# A minibinder against a rice acyl-ACP desaturase

The target is acyl-[acyl-carrier-protein] desaturase 6, chloroplastic, from Oryza sativa subsp. japonica.

Target sequence: AAADVAAAVRREEDEEMRSYLSPEKLEVLTQMEPWVEEHVLPLLKPVEAAWQPSDLLPDPAVLGGEGFHAACAELRERAAGVPDLLLVCLVANMVTEEALPTYQSSLNRVRAVGDLTGADATAWARWIRGWSAEENRHGDVLNRYMYLSGRFDMAEVERAVHRLIRSGMAVDPPCSPYHAFVYTAFQERATAVAHGNTARLVGARGHGDAALARVCGTVAADEKRHEAAYTRIVSRLLEADPDAGVRAVARMLRRGVAMPTSPISDGRRDDLYACVVSLAEQAGTYTVSDYCSIVEHLVREWRVEELAAGLSGEGRRARDYVCELPQKIRRMKEKAHERAVKAQKKPISIPINWIFDRHVSVMLP

Starting binder: MDREEYRELFRRFRRLFRRFFRGPHAMSDDDRRELRELFEDFFDYLLDNIDDDDDDDDDAYDFVIIFLIFNNR

Here is the predicted structure of the unmutated complex.
Amino acid sequence: AAADVAAAVRREEDEEMRSYLSPEKLEVLTQMEPWVEEHVLPLLKPVEAAWQPSDLLPDPAVLGGEGFHAACAELRERAAGVPDLLLVCLVANMVTEEALPTYQSSLNRVRAVGDLTGADATAWARWIRGWSAEENRHGDVLNRYMYLSGRFDMAEVERAVHRLIRSGMAVDPPCSPYHAFVYTAFQERATAVAHGNTARLVGARGHGDAALARVCGTVAADEKRHEAAYTRIVSRLLEADPDAGVRAVARMLRRGVAMPTSPISDGRRDDLYACVVSLAEQAGTYTVSDYCSIVEHLVREWRVEELAAGLSGEGRRARDYVCELPQKIRRMKEKAHERAVKAQKKPISIPINWIFDRHVSVMLP
Amino acid sequence: MDREEYRELFRRFRRLFRRFFRGPHAMSDDDRRELRELFEDFFDYLLDNIDDDDDDDDDAYDFVIIFLIFNNR
């Protein structure tokens, strides 16, 4: 009887998720195309106005050969002062950025939106290609800094990138425009926050790597602009289809919106992702508080509390859930902290092959 | 849900969740689906009972918070 009820619940949930691929839902996206052209595409920068990695890092065309060598030597000296904890977090961020082929592939599988030929003329396809081109620079600039810094075992970092891309990614449910755009809006904000925090941490307090701070800050600014695009798209979906829209938001938040680095591997530890998560919290590059702030930001931008017209009973419950969630997560975090102190949990020391097997201290759950 | 059902749900969740943190190769598709289903049931229970001072399974909140923020499925 319990197994029969569980199976029936799964079938109903699967049917609901498939409904996001119905002709009616996909038509919403198709009808949005002129709006995308007017309100989303302009957020892309013209190539000539966009920054490039060589604008942020030593460039021999500007400095000459001798000037280039001197600038690279200065970069290495500053990079020597960056703490190992921040280096490990930077690898995780860089590996995430280098996995762009996976993200472009994922967006191209979104129904009514994807670039089917690789050169489609639709506003949606032009957005995906333009966005992908801008995102490609993020991995490139971080890779170049890391290589020039001398602080990383780049072959091990390169293998981590290779493993992550090979792992792939799928948003659940797959191919749904509503869920994909909610996920992507969140993730763009999350990466903006992570890079922005990194910029502040490496630029402040005697660590003193102004080049890295500028790189991370420049990437963070791009991520905010990209987040604005996806946030507008979801706002438009909520206007056109508020019940399905808010229920999609609630589903993504209820299941958790993870960084796409979750399959990250160094080829050695089975628990590397848990280590990276804990290290980001310890370093302050991306925390539970940041997660809650992102939810609060999106709730404000989407005016979720004000949704009323067109909501089913499930839609109203979804709205209320989304609005209450950040407060409940913060309270849960407070409880977790109290229990960790009470239990006197101790960190462990682990070697990280990305930094030549130097050790970092990590608190695991 | 009564106390014994909660403890059973938490033990199943903890077992699967720890395998999740050992990496994607440590989980079958069925295990991943079960973890997601248990997380949804367990998370709702914790949210509904957040002010209870039951200390029987102290690491439940740690797992739920980490899963919520860093699970992509």
């Amino acid at each position: 009887a319990a197994a029969d009820v569980a199976a029936a619940v799964r079938r109903e949930e699967d049917e609901e998720m498939r409904s996001y691929l119905s002709p009616e839902k996909l038509e919403v996206l198709t009808q949005m195309e002129p709006w995308v052209e007017e309100h989303v595409l302009p957020l892309l920068k013209p190539v000539e106005a966009a920054w490039q990695p060589s604008d942020l890092l030593p460039d021999p065309a500007v400095l000459g050969g001798e000037g280039f060598h001197a600038a690279c030597a200065e970069l290495r000296e500053r990079a020597a002062g960056v703490p190992d904890l921040l280096l490990v977090c930077l690898v995780a961020n860089m590996v995430t950025e280098e996995a762009l082929p996976t993200y472009q592939s994922s967006l191209n599988r979104v129904r009514a939106v994807g670039d089917l030929t690789g050169a489609d003329a639709t506003a949606w396809a032009r957005w995906i290609r333009g966005w992908s081109a801008e995102e490609n620079r993020h991995g490139d600039v971080l890779n170049r800094y890391m290589y020039l810094s001398g602080r990383f075992d780049m072959a091990e970092v390169e293998r981590a990138v290779h493993r992550l891309i090979r792992s792939g990614m799928a948003v659940d449910p797959p191919c749904s425009p509503y869920h994909a755009f909610v996920y992507t809006a969140f993730q763009e904000r999350a990466t903006a926050v992570a890079h922005g925090n990194t910029a502040r941490l490496v630029g402040a307090r005697g660590h003193g790597d102004a080049a890295l701070a500028r790189v991370c800050g420049t990437v963070a600014a791009d991520e905010k602009r990209h987040e604005a695009a996806y946030t507008r798209i979801v706002s438009r979906l909520l206007e056109a289809d508020p019940d399905a829209g808010v229920r999609a938001v609630a589903r993504m938040l209820r299941r958790g919106v993870a960084m796409p680095t979750s399959p990250i591997s160094d080829g050695r530890r089975d628990d590397l992702y848990a280590c990276v998560v804990s290290l980001a919290e310890q370093a302050g590059t991306y925390t539970v508080s940041d997660y809650c702030s992102i939810v609060e930001h999106l709730v404000r931008e989407w005016r979720v509390e004000e949704l009323a017209a067109g909501l089913s009973g499930e839609g109203r419950r979804a709205r209320d859930y989304v609005c209450e969630l950040p407060q409940k997560i913060r309270r849960m975090k407070e409880k977790a902290h109290e229990r960790a102190v009470k239990a006197q949990k101790k960190p462990i020391s682990i070697p990280i092959n990305w930094i030549f097997d130097r050790h970092v201290s990590v608190m695991l759950p | 849900m009564d106390r014994e059902e909660y403890r059973e749900l938490f033990r199943r969740f903890r077992r699967l969740f720890r395998r999740f943190f050992r990496g994607p190769h440590a989980m079958s598709d069925d295990d991943r689906r079960e973890l997601r289903e248990l997380f949804e049931d367990f998370f709702d229970y914790l949210l509904d009972n957040i002010d209870d001072d039951d200390d029987d399974d102290d690491d439940a909140y740690d797992f739920v918070i980490i899963f919520l923020i860093f699970n992509n499925r």

All structures and binding effects described here are computed, not measured.

## Helix 3 and the loop before it

The binder variant Ile50Met/Asp58Ile/Phe70Leu is less likely to bind, by the model, than the starting design, our first reference. Neither settles reliably on the target, so contacts cannot explain the difference.

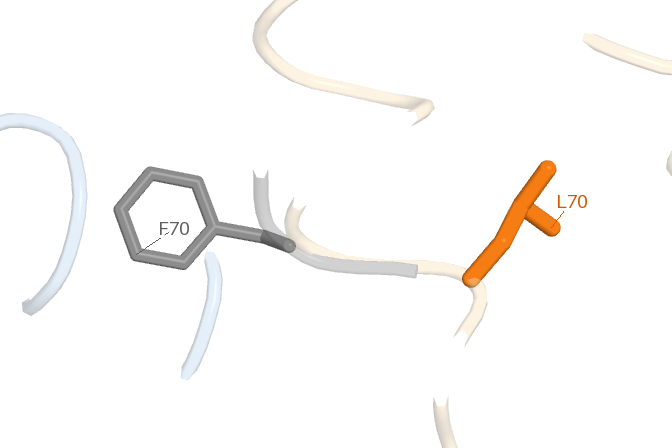
Phe70Leu, with the old binder overlaid on the new pose and no target residue near enough to draw; close-ups show old side chains in gray, new in orange and target residues in blue. The close-ups each come from a single predicted structure, whose polar contacts are dashed; the text goes by what most predictions agree on, which may be fewer bonds.

Asp52Ser/Asp58Tyr is predicted to make little difference. Removing these acidic loop side chains leaves the placement uncertain, and the reference stands.

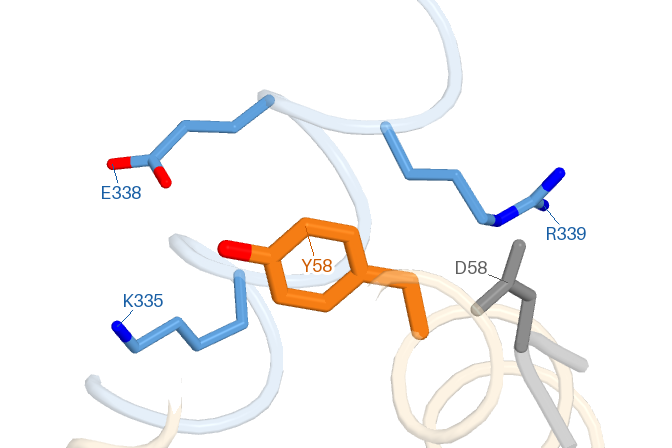
Asp58Tyr with target Lys335, Glu338 and Arg339.

Phe21Arg/Leu47Met/Asp62Glu/Ile65Leu is expected to be a stronger binder and becomes the reference. A defined pose appears: binder Met47 lies against target Lys328 and Met332, and Leu65 against target Met332 and Lys333. Binder Glu62 pairs with target Lys345 and, like Arg21, touches target Pro365. A hydrophobic patch around the target methionine may anchor the pose, though no replacement is tested alone.

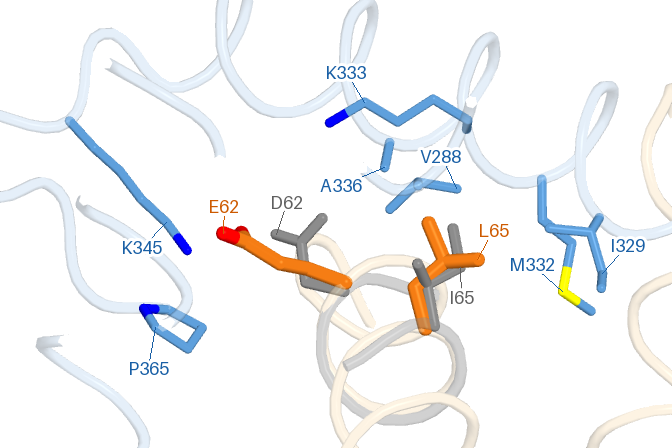
Ile65Leu and Asp62Glu with target residues including Met332, Lys333, Lys345 and Pro365.

Phe63Asn/Ile69Val/Asn71Tyr is far more likely to bind, by the model, and is carried forward. Binder Tyr71 rests on target Tyr273 and Val277, where the asparagine hydrogen-bonded to the backbone of target Arg255. Val69 keeps the isoleucine's partners, target Val288 and Tyr291, while binder residues 62, 63 and 66 leave target Pro365. Helix 3 seems to reseat, plausibly helped by the new ring covering nonpolar surface.

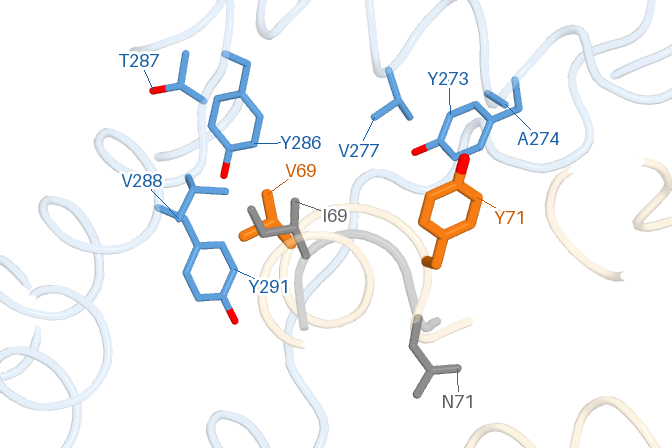
Ile69Val and Asn71Tyr with target residues including Tyr273, Val277, Val288 and Tyr291.

Phe43Trp/Tyr61Pro is predicted to be severely damaging and is dropped. Binder Trp43 adds target Tyr321 and Ile329 to the phenylalanine's partners, and Pro61 keeps the tyrosine's neighbours. Farther along, however, binder Phe70 loses target Glu281 and Tyr71 loses target Val277. The bulky indole, or a proline with no backbone NH, may displace helix 3.

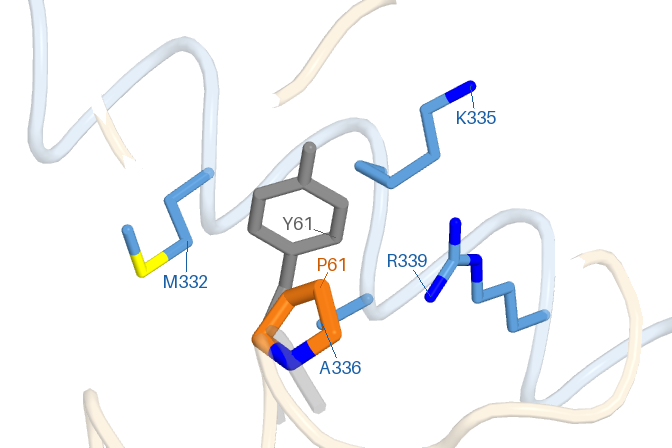
Tyr61Pro with target Met332, Lys335, Ala336 and Arg339.

## The acidic loop and the C-terminus

Asp56Met alone is predicted to be advantageous and joins the reference. The aspartate had no persistent partner; now the backbones of binder Met56 and Asp53 hydrogen-bond to target Arg339, and Asp58 forms a salt bridge with it. Binder Met47 loses contacts meanwhile. Since Met56 interacts through its backbone, I infer that relieving the loop's crowded negative charge lets it fold around the arginine.

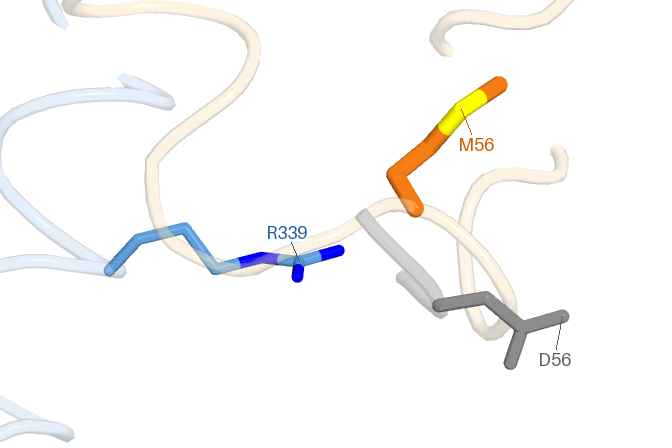
Asp56Met with target Arg339.

Ile50Leu/Arg73Asn gives what is expected to be a stronger binder, our next reference. Binder Leu50 keeps target Arg331, Met332 and Lys335 and adds Lys328. Arg73 paired with target Asp172 but sat near the positive target Arg255; Asn73 instead lies against target Ala258 and Pro260 and hydrogen-bonds to the Met259 backbone. Snugger packing or reduced repulsion could account for the gain.

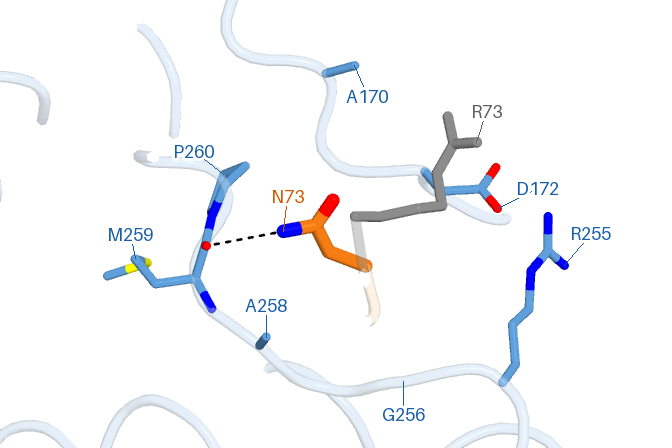
Arg73Asn with target residues including Asp172, Arg255, Ala258, Met259 and Pro260.

With Glu37Gln/Asp53Ser/Tyr61Gln, the binder is far less likely to bind, by the model, and the reference stays. No dependable pose survives. Binder Glu37 had paired with target Arg10, Asp53 with target Lys335 and Arg339, and Tyr61 had covered target Met332, Lys335 and Ala336. Losing the charges and the ring together probably removes too much support.

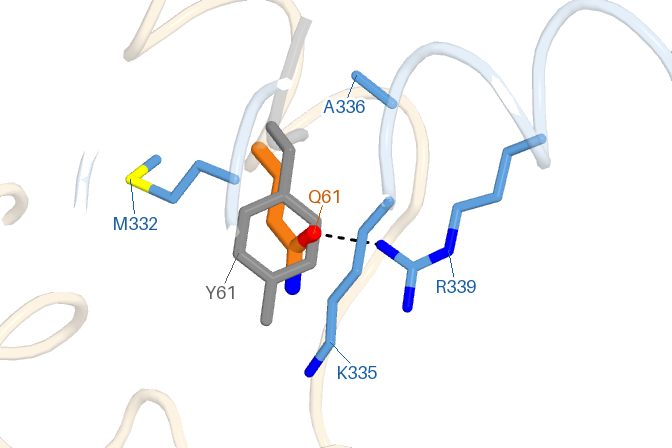
Tyr61Gln with target Met332, Lys335, Ala336 and Arg339.

## Helix 2 and the end of helix 3

Glu40Leu/Phe42Leu/Phe43Met is predicted to be advantageous and becomes the reference. Binder Glu40 paired with target Arg251 but lay near the like-charged target Glu13; Leu40 avoids that conflict and leans on target Arg254. Flexible Met43 gives up target Leu325 but retains Met332, which binder Leu46 now also reaches. Position 42 has no lasting target contact either way. Less repulsion and an easier fit are both plausible contributors.

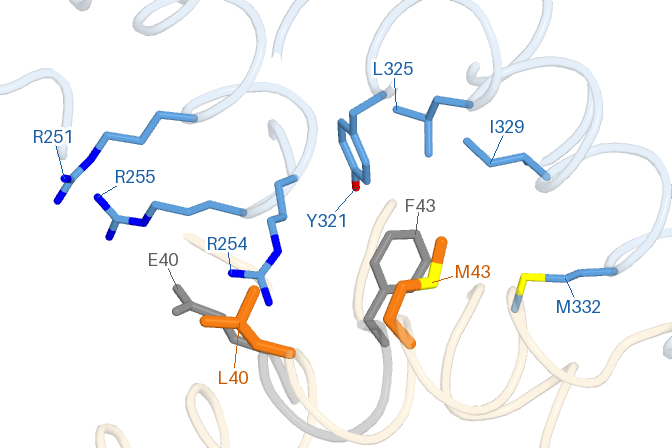
Phe43Met and Glu40Leu with target residues including Arg251, Arg254, Leu325 and Met332.

Asp30Phe/Leu68Asp/Phe70Leu/Asn72Leu is expected to be a much weaker binder and is discarded. Binder Leu68 sat against target Tyr291 and Ile329, a nonpolar site poorly suited to a carboxylate, and Asp68 leaves it. Leu70 reaches only target Ala274, abandoning the ring's partners Val277, Glu281 and Tyr286. Binder residue 72 loses its hydrogen bond to the target Arg255 backbone, while position 30 stays off the interface. The end of helix 3 apparently loses its seat.

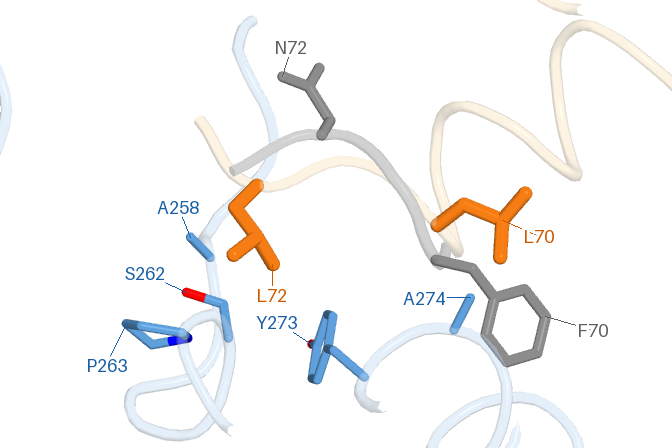
Phe70Leu and Asn72Leu, with the old binder overlaid on the new pose, near target Ala258, Tyr273 and Ala274.

## The rim and the aromatic at position 70

His25Lys/Phe67Tyr is predicted to be tolerated, without displacing the reference. Binder His25 rested on target Pro263, whereas the lysine only grazes Pro263 and Ser265. Neither ring at position 67 engages the target, so both sites look peripheral.

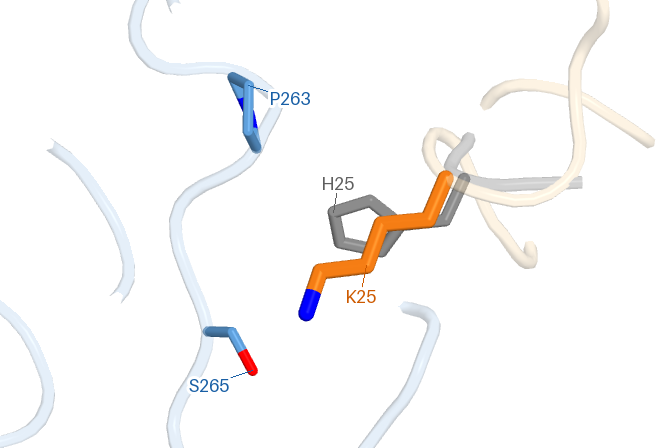
His25Lys with target Pro263 and Ser265.

Arg21Lys/Glu62Gln is about as likely to bind, by the model, and is not adopted. Binder Lys21 meets target Ala274 as the arginine did. Gln62 forfeits the salt bridge to target Lys345 and merely brushes target Ala336, suggesting that this ion pair contributes little.

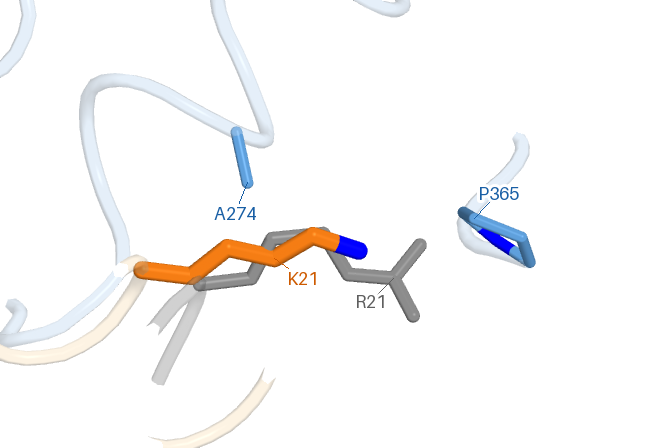
Arg21Lys with target Ala274 and Pro365.

Asp2Thr/Tyr45Phe/Ala60Val is predicted to be neutral, so the reference holds. None of these binder positions maintains target contact, before or after.

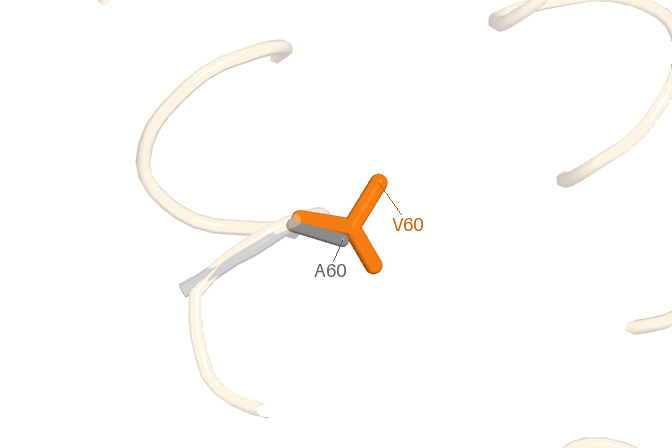
Ala60Val, with no target residue near enough to draw.

Phe70Tyr is expected to bind about as well and is not kept. The binder's ring stays on target Val277 and Glu281, and the tyrosine adds hydrogen bonds to Glu281 and the target Tyr286 backbone. These may only repay the cost of stripping water from the hydroxyl.

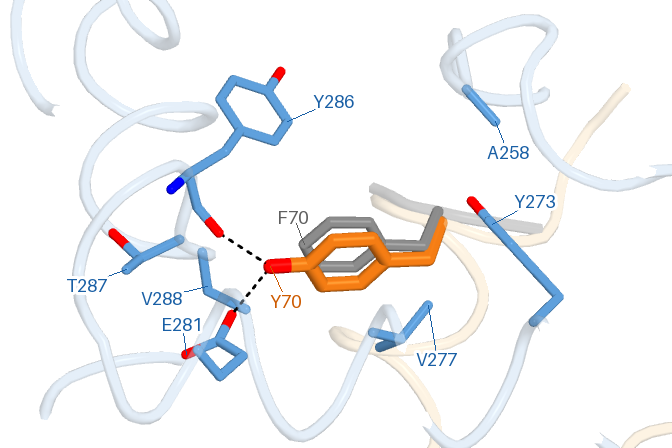
Phe70Tyr with target residues including Tyr273, Val277, Glu281 and Tyr286.

## The basic patches and their neighbours

Pro24Val/Arg36Phe/Asp57Lys is predicted to be strongly damaging and is set aside. Binder Phe36 replaces a like-charge approach to target Arg255 with packing, and Val24 loses only glancing contacts. However, Lys57 lacks the aspartate's backbone hydrogen bond to target Arg339, and binder Asp53 and Met56 release that arginine too. A positive charge here plausibly disrupts the loop's grip.

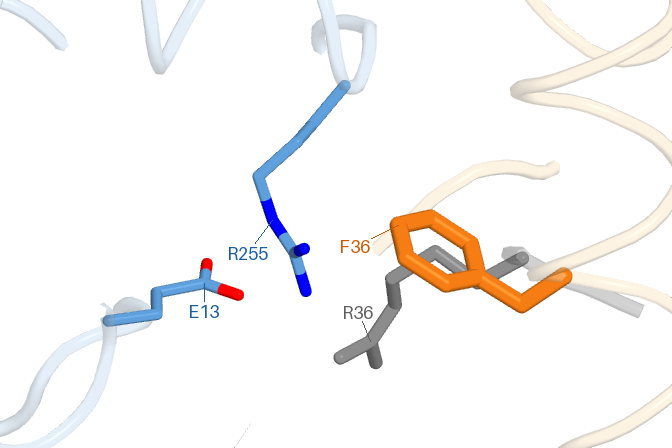
Arg36Phe with target Glu13 and Arg255.

Asp44Lys/Tyr61Leu is expected to be a weaker binder, leaving the reference unchanged. Reversing the charge at binder position 44 breaks the salt bridge to target Arg254, from which Leu40 also separates. Binder Leu61 retains target Met332 and Lys335 but misses Ala336. Either loss could matter.

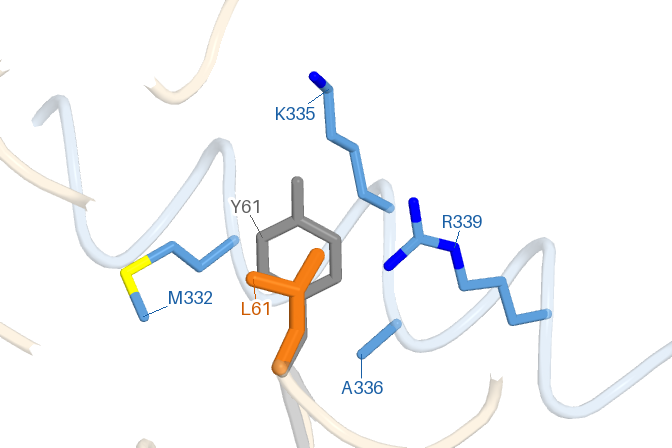
Tyr61Leu with target Met332, Lys335, Ala336 and Arg339.

Leu40Arg/Tyr61Asp/Ile66Asn/Val69Phe is much less likely to bind, by the model, and is rejected. The pose becomes indeterminate. Arginine replaces the binder leucine beside positive target Arg254, and polar side chains replace Tyr61 and Ile66, which lay against target Met332 and Glu281, respectively. Phenylalanine may also overfill Val69's niche among target Tyr286, Val288 and Tyr291. These effects cannot be separated.

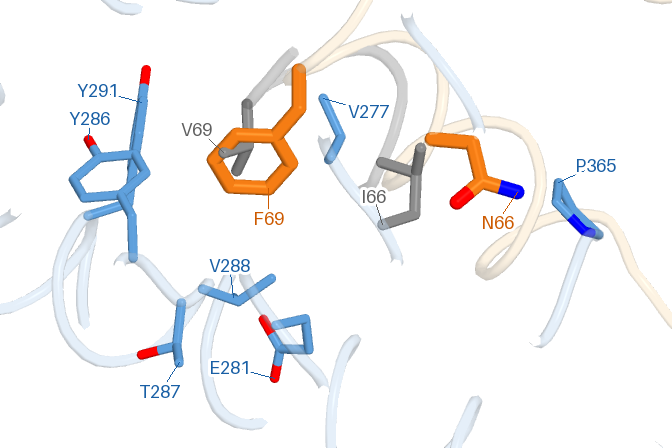
Val69Phe and Ile66Asn with target residues including Glu281, Tyr286, Val288 and Tyr291.

## What the target wants

The best design is the reference established by Glu40Leu/Phe42Leu/Phe43Met, which includes all the replacements adopted before it. It has a confidently modelled interface and is far more likely to bind, by the model, than the starting design.

Final binder: MDREEYRELFRRFRRLFRRFRRGPHAMSDDDRRELRELFLDLMDYLMDNLDDDDDMDDDAYENVLIFLVFYNN

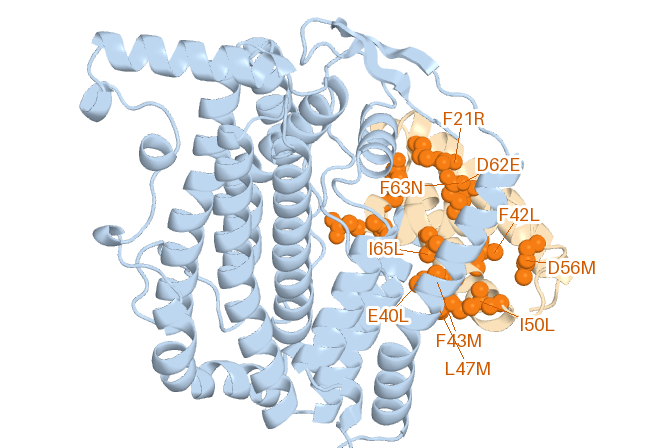
The final complex, target in pale blue and binder in pale orange, with side chains that differ from the start as orange spheres.

The predictions favor a hydrophobic face around target Met332 and Lys328, supplied by binder Met43, Leu46, Met47, Leu50, Tyr61 and Leu65. Every variant replacing Tyr61 fares worse, though always with other replacements. Along helix 3, they favor Leu68 and a compact Val69 against target Tyr291, then aromatic rings at 70 and 71 over target Val277. Position 70 accepts phenylalanine or tyrosine.

Around this core, the model prefers acids facing basic target residues: binder Asp44 at Arg254, and Asp53 at Lys335 and Arg339. The loop backbone should stay on target Arg339, helped by methionine at binder position 56. Uncharged Leu40 and Asn73 also belong to favored variants.

Judging from grouped replacements, avoid positive charge at binder positions 40, 44 and 57, a carboxylate at 68, and extra bulk at 43 or 69. Conservative changes at the rim or off the interface are predicted to matter little.